# Side-chain replacements in a minibinder against a GRAM domain-containing protein

The target is a GRAM domain-containing protein from the TACK group.

Target sequence: MKRVLERNEQVLIEDEAEYIGGHSKVLESSKGVLVLTNKKLVFERIVGSVRHRRPEIIFIINLTNAKELKLGEPGRLAKPVITVVYEAEDRKLEQPSFAISSRERWISALETVKIGGFVP

Starting binder sequence: DSFKRLARRVIRFARRIRKKGKNPKEVEQLISLIREIRIARYEGSSRRYYRRLVRRLKRLFRFALRKFYYSQ

All structures and effects on binding described here are computed predictions, not experimental measurements.

## Helix 2 and the target's strands

R38M+I39T, in the binder's second helix, ranks level with the starting design. R38 lies against target I20 and hydrogen-bonds to its backbone, whereas methionine keeps only the nonpolar contact. I39 touches target V81 and S97, but the smaller threonine reaches only V81. Nearby, binder R35 trades its hydrogen bond to target S97 for simple packing, and binder E43 gains a hydrogen bond to the backbone of target V81. These gains may offset the losses, or the lost contacts may matter little. The starting design remains the current lead.

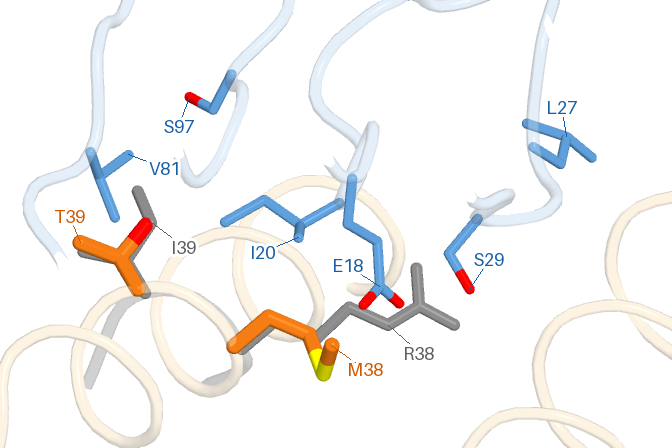
R38M+I39T is shown with target E18, I20, L27, S29, V81 and S97, with old side chains in gray, new ones in orange and target residues in blue. Throughout, dashed lines are the polar contacts of just the one model drawn; some don't hold up in repeat predictions, and the text doesn't count them.

Y42A also leaves the ranking essentially unchanged. The binder's tyrosine hydrogen-bonds to target E18 and spreads over E18, I20, K79 and A99. Alanine gives up all of this and retains just the main-chain hydrogen bond with target K79. Elsewhere in the binder, R38 gains a hydrogen bond to the backbone of target L27, I39 meets target I20, and E43 loses touch with target P74. The ring therefore appears dispensable despite its broad footprint, perhaps because its neighbors compensate. The replacement is not retained.

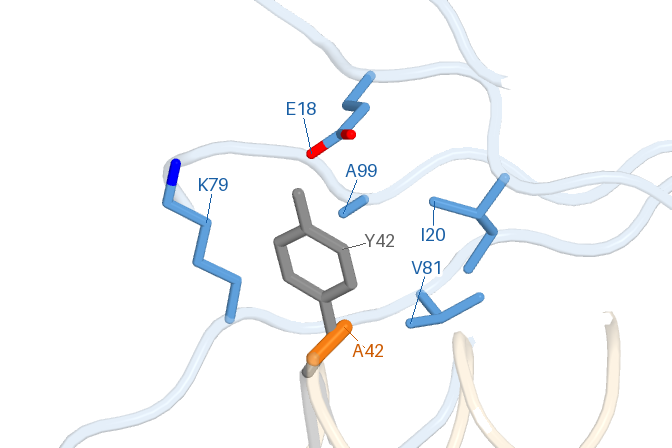
Y42A is shown with target E18, I20, K79, V81 and A99.

## Contacts with the target loop around L27

With I31V, the design ranks neither higher nor lower than the current lead. Both isoleucine and valine at this helix 2 position rest against target L27. Valine is one carbon smaller but still branched and nonpolar, which seems sufficient for contact with a leucine. The current lead keeps I31.

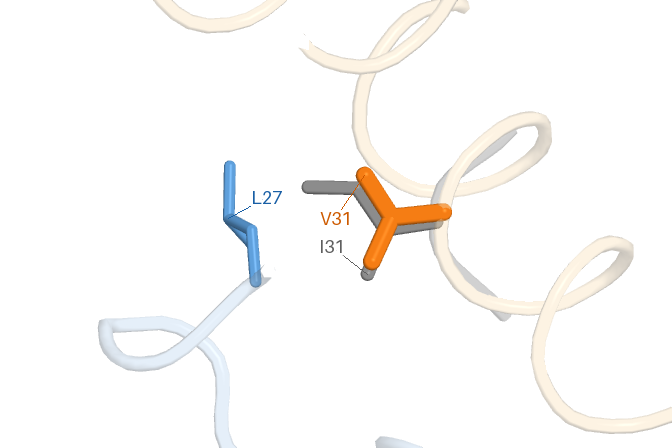
I31V is shown with target L27.

R18K, in helix 1, makes no appreciable difference to the rank. The arginine donates a hydrogen bond to the backbone of target S24, while the lysine lies against target L27 instead. The positive charge is preserved, and the exchange suggests that the bond to S24 is not essential. R18 stays in place.

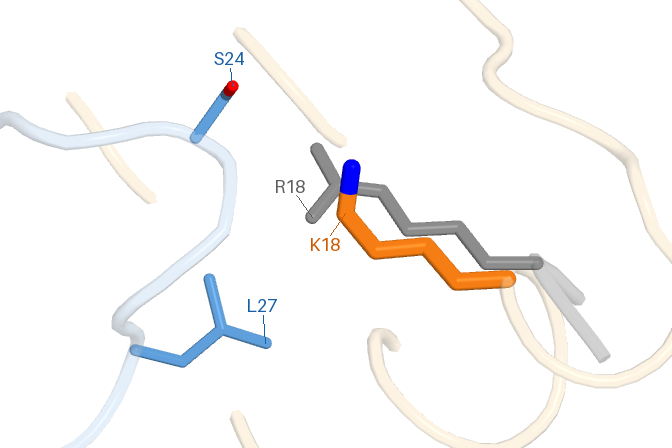
R18K is shown with target S24 and L27.

## Position 42 and accompanying replacements

The R18H+Y42G design ranks far lower than the current lead. No reliable binding arrangement is predicted, so the former contacts of R18 with target S24, and of Y42 with target E18, I20, K79 and A99, have no counterparts to examine. Histidine is shorter than arginine and mostly uncharged. Glycine tends to destabilize helices and could loosen the stretch of backbone that bonds to target K79. That would fit the tolerance of alanine at position 42, but the paired replacements cannot be judged separately. Both are discarded.

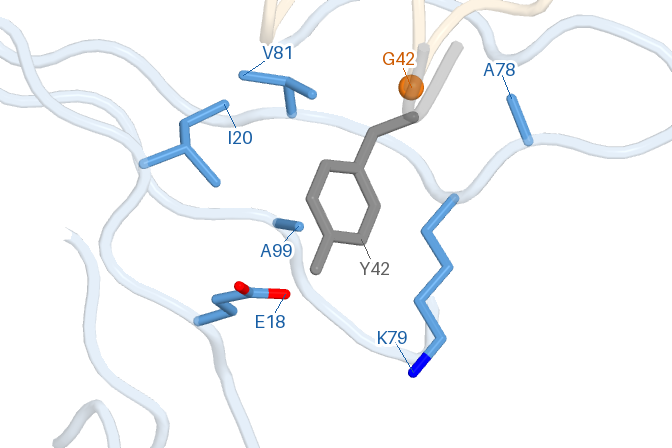
Y42G is shown with target E18, I20, A78, K79, V81 and A99.

Y42E+E43Q likewise ranks much lower, and the model again cannot place the binder with confidence. In the current lead, Y42 bonds to target E18, while E43 touches target P74 and V81 and shares a main-chain hydrogen bond with G75. Glutamate at position 42 could bring a negative charge close to target E18, making repulsion a plausible cause. Glutamine at position 43 keeps the side chain's length but removes its charge, and may also contribute. The current lead is unchanged.

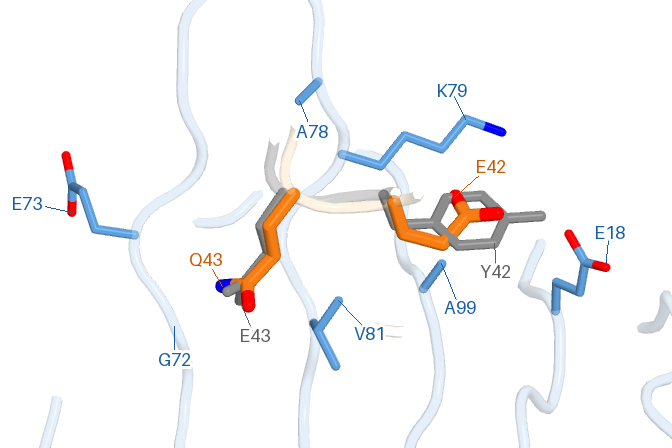
Y42E+E43Q is shown with target E18, G72, E73, A78, K79, V81 and A99.

## Position 35 and its combinations

R35H, in helix 2, ranks higher and becomes the current lead. The arginine lies across target G21 and G22 and extends to hydrogen-bond with T83, S97 and the backbone of Q95. Histidine gives up T83 and Q95 but keeps the glycine contacts and the bond to S97. It also packs against S97 and adds a hydrogen bond to the backbone of G21. Meanwhile, binder R38 moves its hydrogen bond from the backbone of target I20 to that of L27, and binder E43 leaves target P74. Glycines leave the main chain exposed, so a compact, flat ring with polar nitrogens may suit this patch better than a long, flexible side chain.

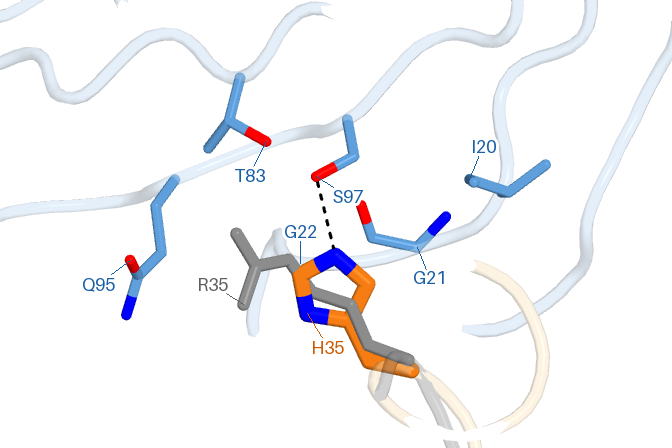
R35H is shown with target I20, G21, G22, T83, Q95 and S97.

Introducing H35N+Y42Q gives a design that ranks well below the new lead. Asparagine still covers target G21 and G22, but loses the hydrogen bond to G21 and all contact with S97. Glutamine at position 42 keeps the main-chain bond with target K79 and touches I20, V81 and A99, without the tyrosine's bond to E18. Binder R38 regains its bond to the backbone of target I20. The weakened hydrogen bonding at position 35 is a likely cause, although placing a polar amide among nonpolar target residues could also be costly. Neither replacement is kept.

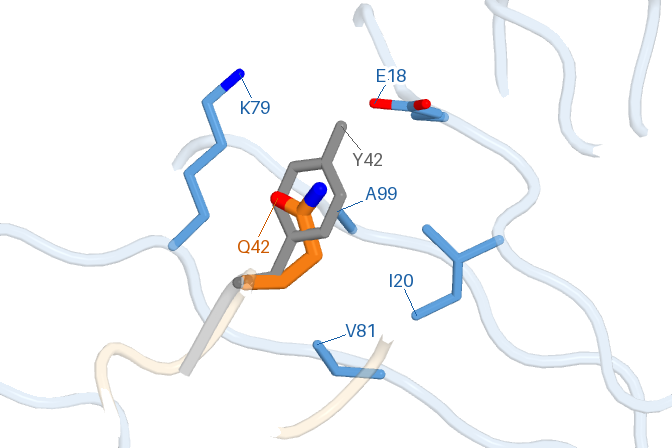
Y42Q is shown with target E18, I20, K79, V81 and A99.

Y42A+Y49E ranks far higher, and this design takes over as the current lead, carrying H35 with it. As before, alanine sheds the ring's contacts with target E18, I20, K79 and A99 and preserves the main-chain bond with K79. Position 49, in helix 3, makes no persistent contact with the target as either tyrosine or glutamate. The contacts do not explain the gain. Y42A alone was neutral alongside R35, but it may behave differently alongside H35, and E49 may act indirectly by adding a negative charge to a strongly basic binder. The improvement can be assigned only to the pair.

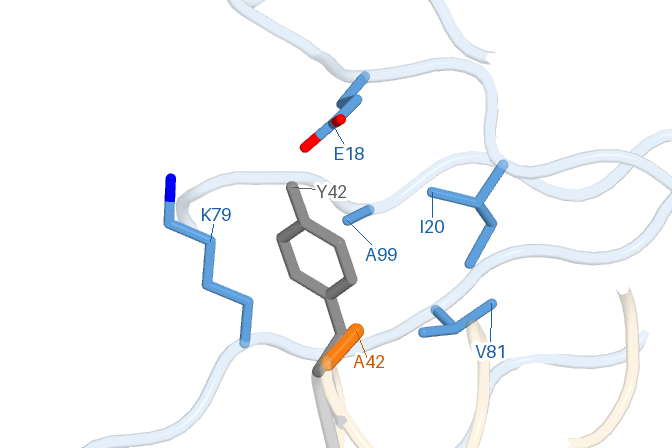
Y42A is shown with target E18, I20, K79, V81 and A99.

A much lower rank follows H35K+F63L, which is set aside. Lysine keeps the contacts with target G21 and G22 and the hydrogen bond to S97, and it reaches the backbone of Q95 as arginine did. It lacks the histidine's bond to the G21 backbone and its packing against S97. Binder R38 bonds to the backbone of target I20, and binder I39 gains contact with the same residue. Position 63, in helix 3, stays clear of the target before and after, though a smaller side chain there could disturb the binder's own packing. Either replacement, or both, may account for the drop.

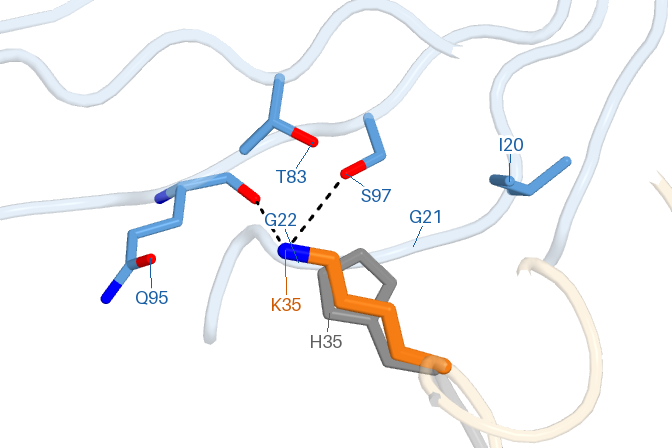
H35K is shown with target I20, G21, G22, T83, Q95 and S97.

## Helix 1 and target E28

The R15Y design ranks on a par with the current lead. R15 forms a salt bridge with target E28, whereas tyrosine abandons that pairing and leans against target L27. The new nonpolar contact may make up for the lost charge interaction, or the salt bridge may contribute little to predicted binding. The current lead retains R15.

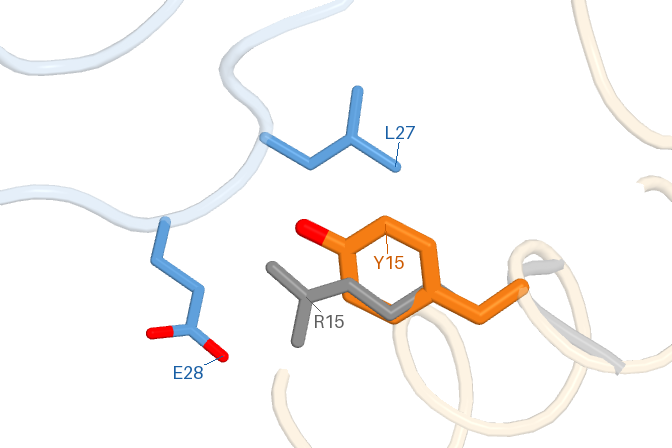
R15Y is shown with target L27 and E28.

## Helix 2 at positions 35 and 42

H35K+A42V ranks lower and is not carried forward. Lysine again bonds to target S97 and the backbone of Q95 and covers G21 and G22, without the histidine's bond to G21. Valine keeps the main-chain bond with target K79 and adds side-chain contacts with K79, V81 and A99, while binder I39 meets target I20. The extra packing does not translate into a higher rank. Both designs containing K35 fall below their lead, which points toward a preference for histidine, although neither tests lysine alone. Valine is also less favorable in a helix than alanine.

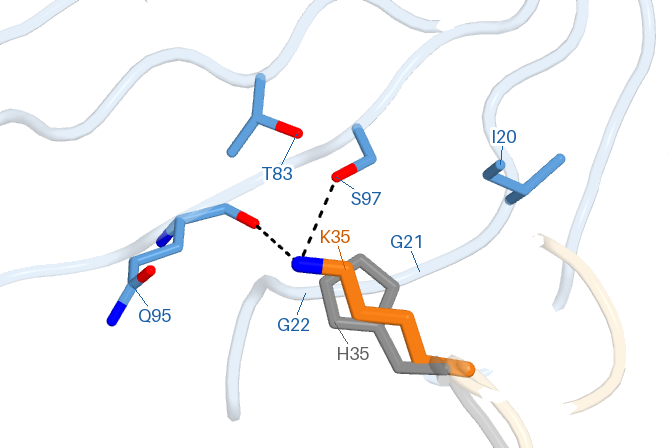
H35K is shown with target I20, G21, G22, T83, Q95 and S97.

## Helix 3

R51N has no clear effect on the ranking. Neither arginine nor asparagine at this helix 3 position holds a lasting contact with the target. The neutral result suggests that removing a positive charge away from the interface is not enough in itself to improve the design. R51 is kept.

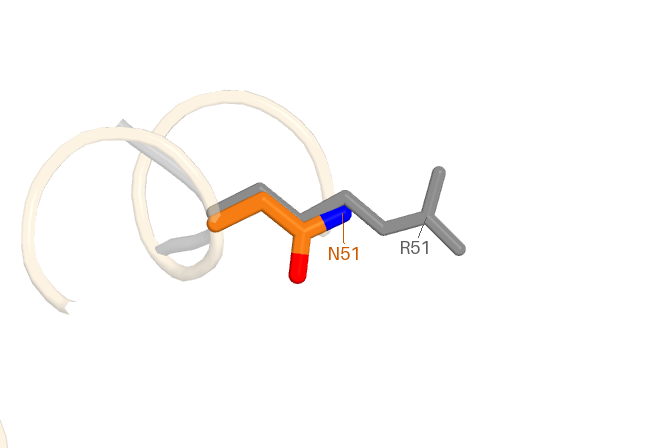
R51N is shown with no target residue near enough to be drawn.

## Position 43 and the target loop at G75

With E43D, the design ranks lower than the current lead. Both residues form the main-chain hydrogen bond with target G75, but only glutamate also lies against target V81. Since the charge is the same, the likely explanation is that aspartate, shorter by one methylene group, cannot reach the valine. Its weaker tendency to form a helix may add to the cost. The current lead keeps E43.

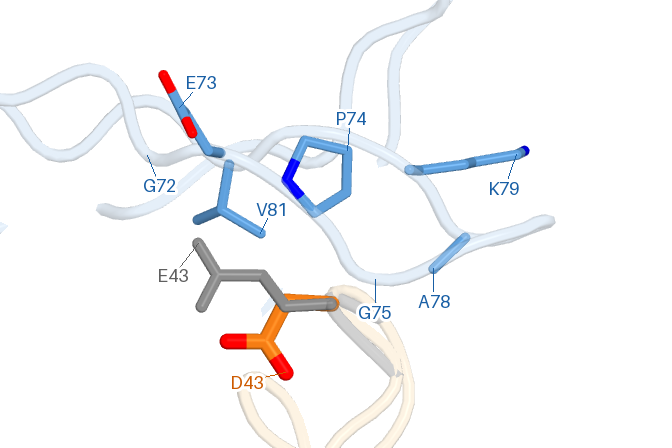
E43D is shown with target G72, E73, P74, G75, A78, K79 and V81.

## Positions away from the target

Y70E ranks much like the current lead and is not adopted. This residue sits in a loop near the binder's C-terminus, and neither side chain engages the target consistently. The same chemical change was part of the successful pair that included position 49, so exchanging tyrosine for glutamate does not appear to help at just any site.

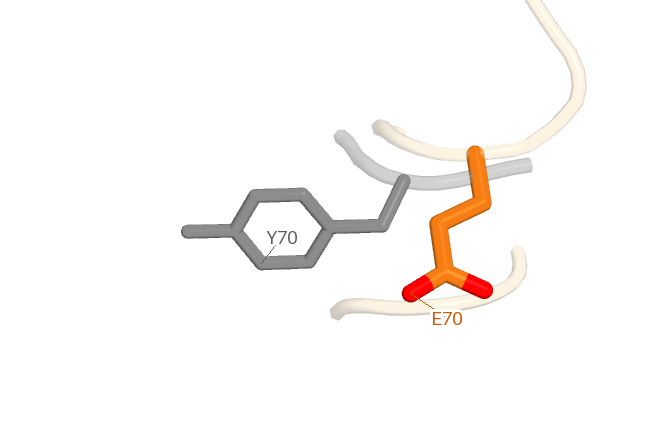
Y70E is shown with no target residue close enough to appear.

K20A, in helix 1, leaves the rank about where it was. The lysine has no stable contact with the target, and the alanine makes none either. Alanine suits a helix, and the lost charge appears to matter little. The current lead is retained.

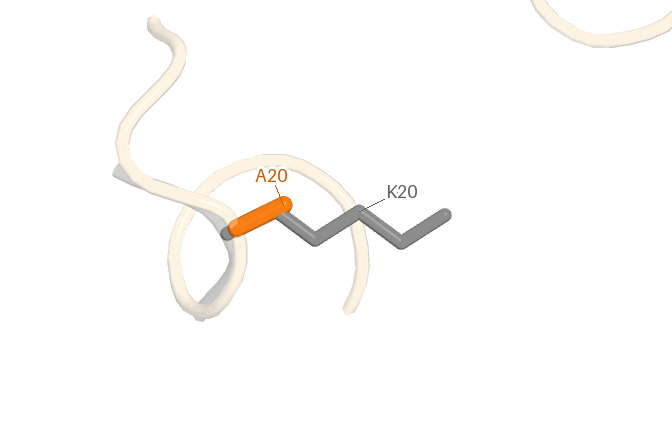
K20A is shown with no target residue within drawing range.

## What the target favors in a binder

The best design overall is R35H+Y42A+Y49E. It ranks far higher than the starting binder, and its interface is predicted with confidence.

Final binder sequence: DSFKRLARRVIRFARRIRKKGKNPKEVEQLISLIHEIRIARAEGSSRREYRRLVRRLKRLFRFALRKFYYSQ

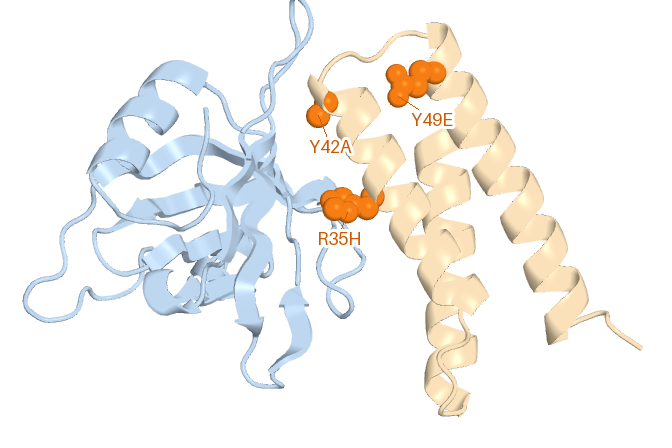
The final complex is shown with the target in pale blue, the binder in pale orange and the side chains that differ from the start as orange spheres.

The predictions favor an interface built around helix 2, with the clearest side-chain preferences at binder positions 35 and 43. Position 35 favors histidine, whose compact ring lies over target G21 and G22 and hydrogen-bonds to the G21 backbone and S97. Position 43 favors glutamate, which is long enough to reach target V81. Main-chain hydrogen bonds from binder positions 42 and 43 to target K79 and G75 hold this end of the helix, and alanine suffices at position 42. The best-ranked combination pairs that alanine with E49, whose role remains unexplained.

The remaining contacts appear more forgiving. Binder I11 and I31 provide nonpolar contact with target L27, and valine serves equally at position 31, while I11 is untested. R15 pairs with target E28, R18 bonds to the S24 backbone, and R38 meets I20, S29 and the L27 backbone, yet each of these arginines can be replaced in at least one design without a clear penalty.

The predictions argue against aspartate at position 43 and against a return to arginine at position 35. With less certainty, because they appear only in paired replacements, they also disfavor lysine or asparagine at position 35 and glycine, glutamate, glutamine or valine at position 42. The same caution applies to the accompanying R18H, E43Q and F63L.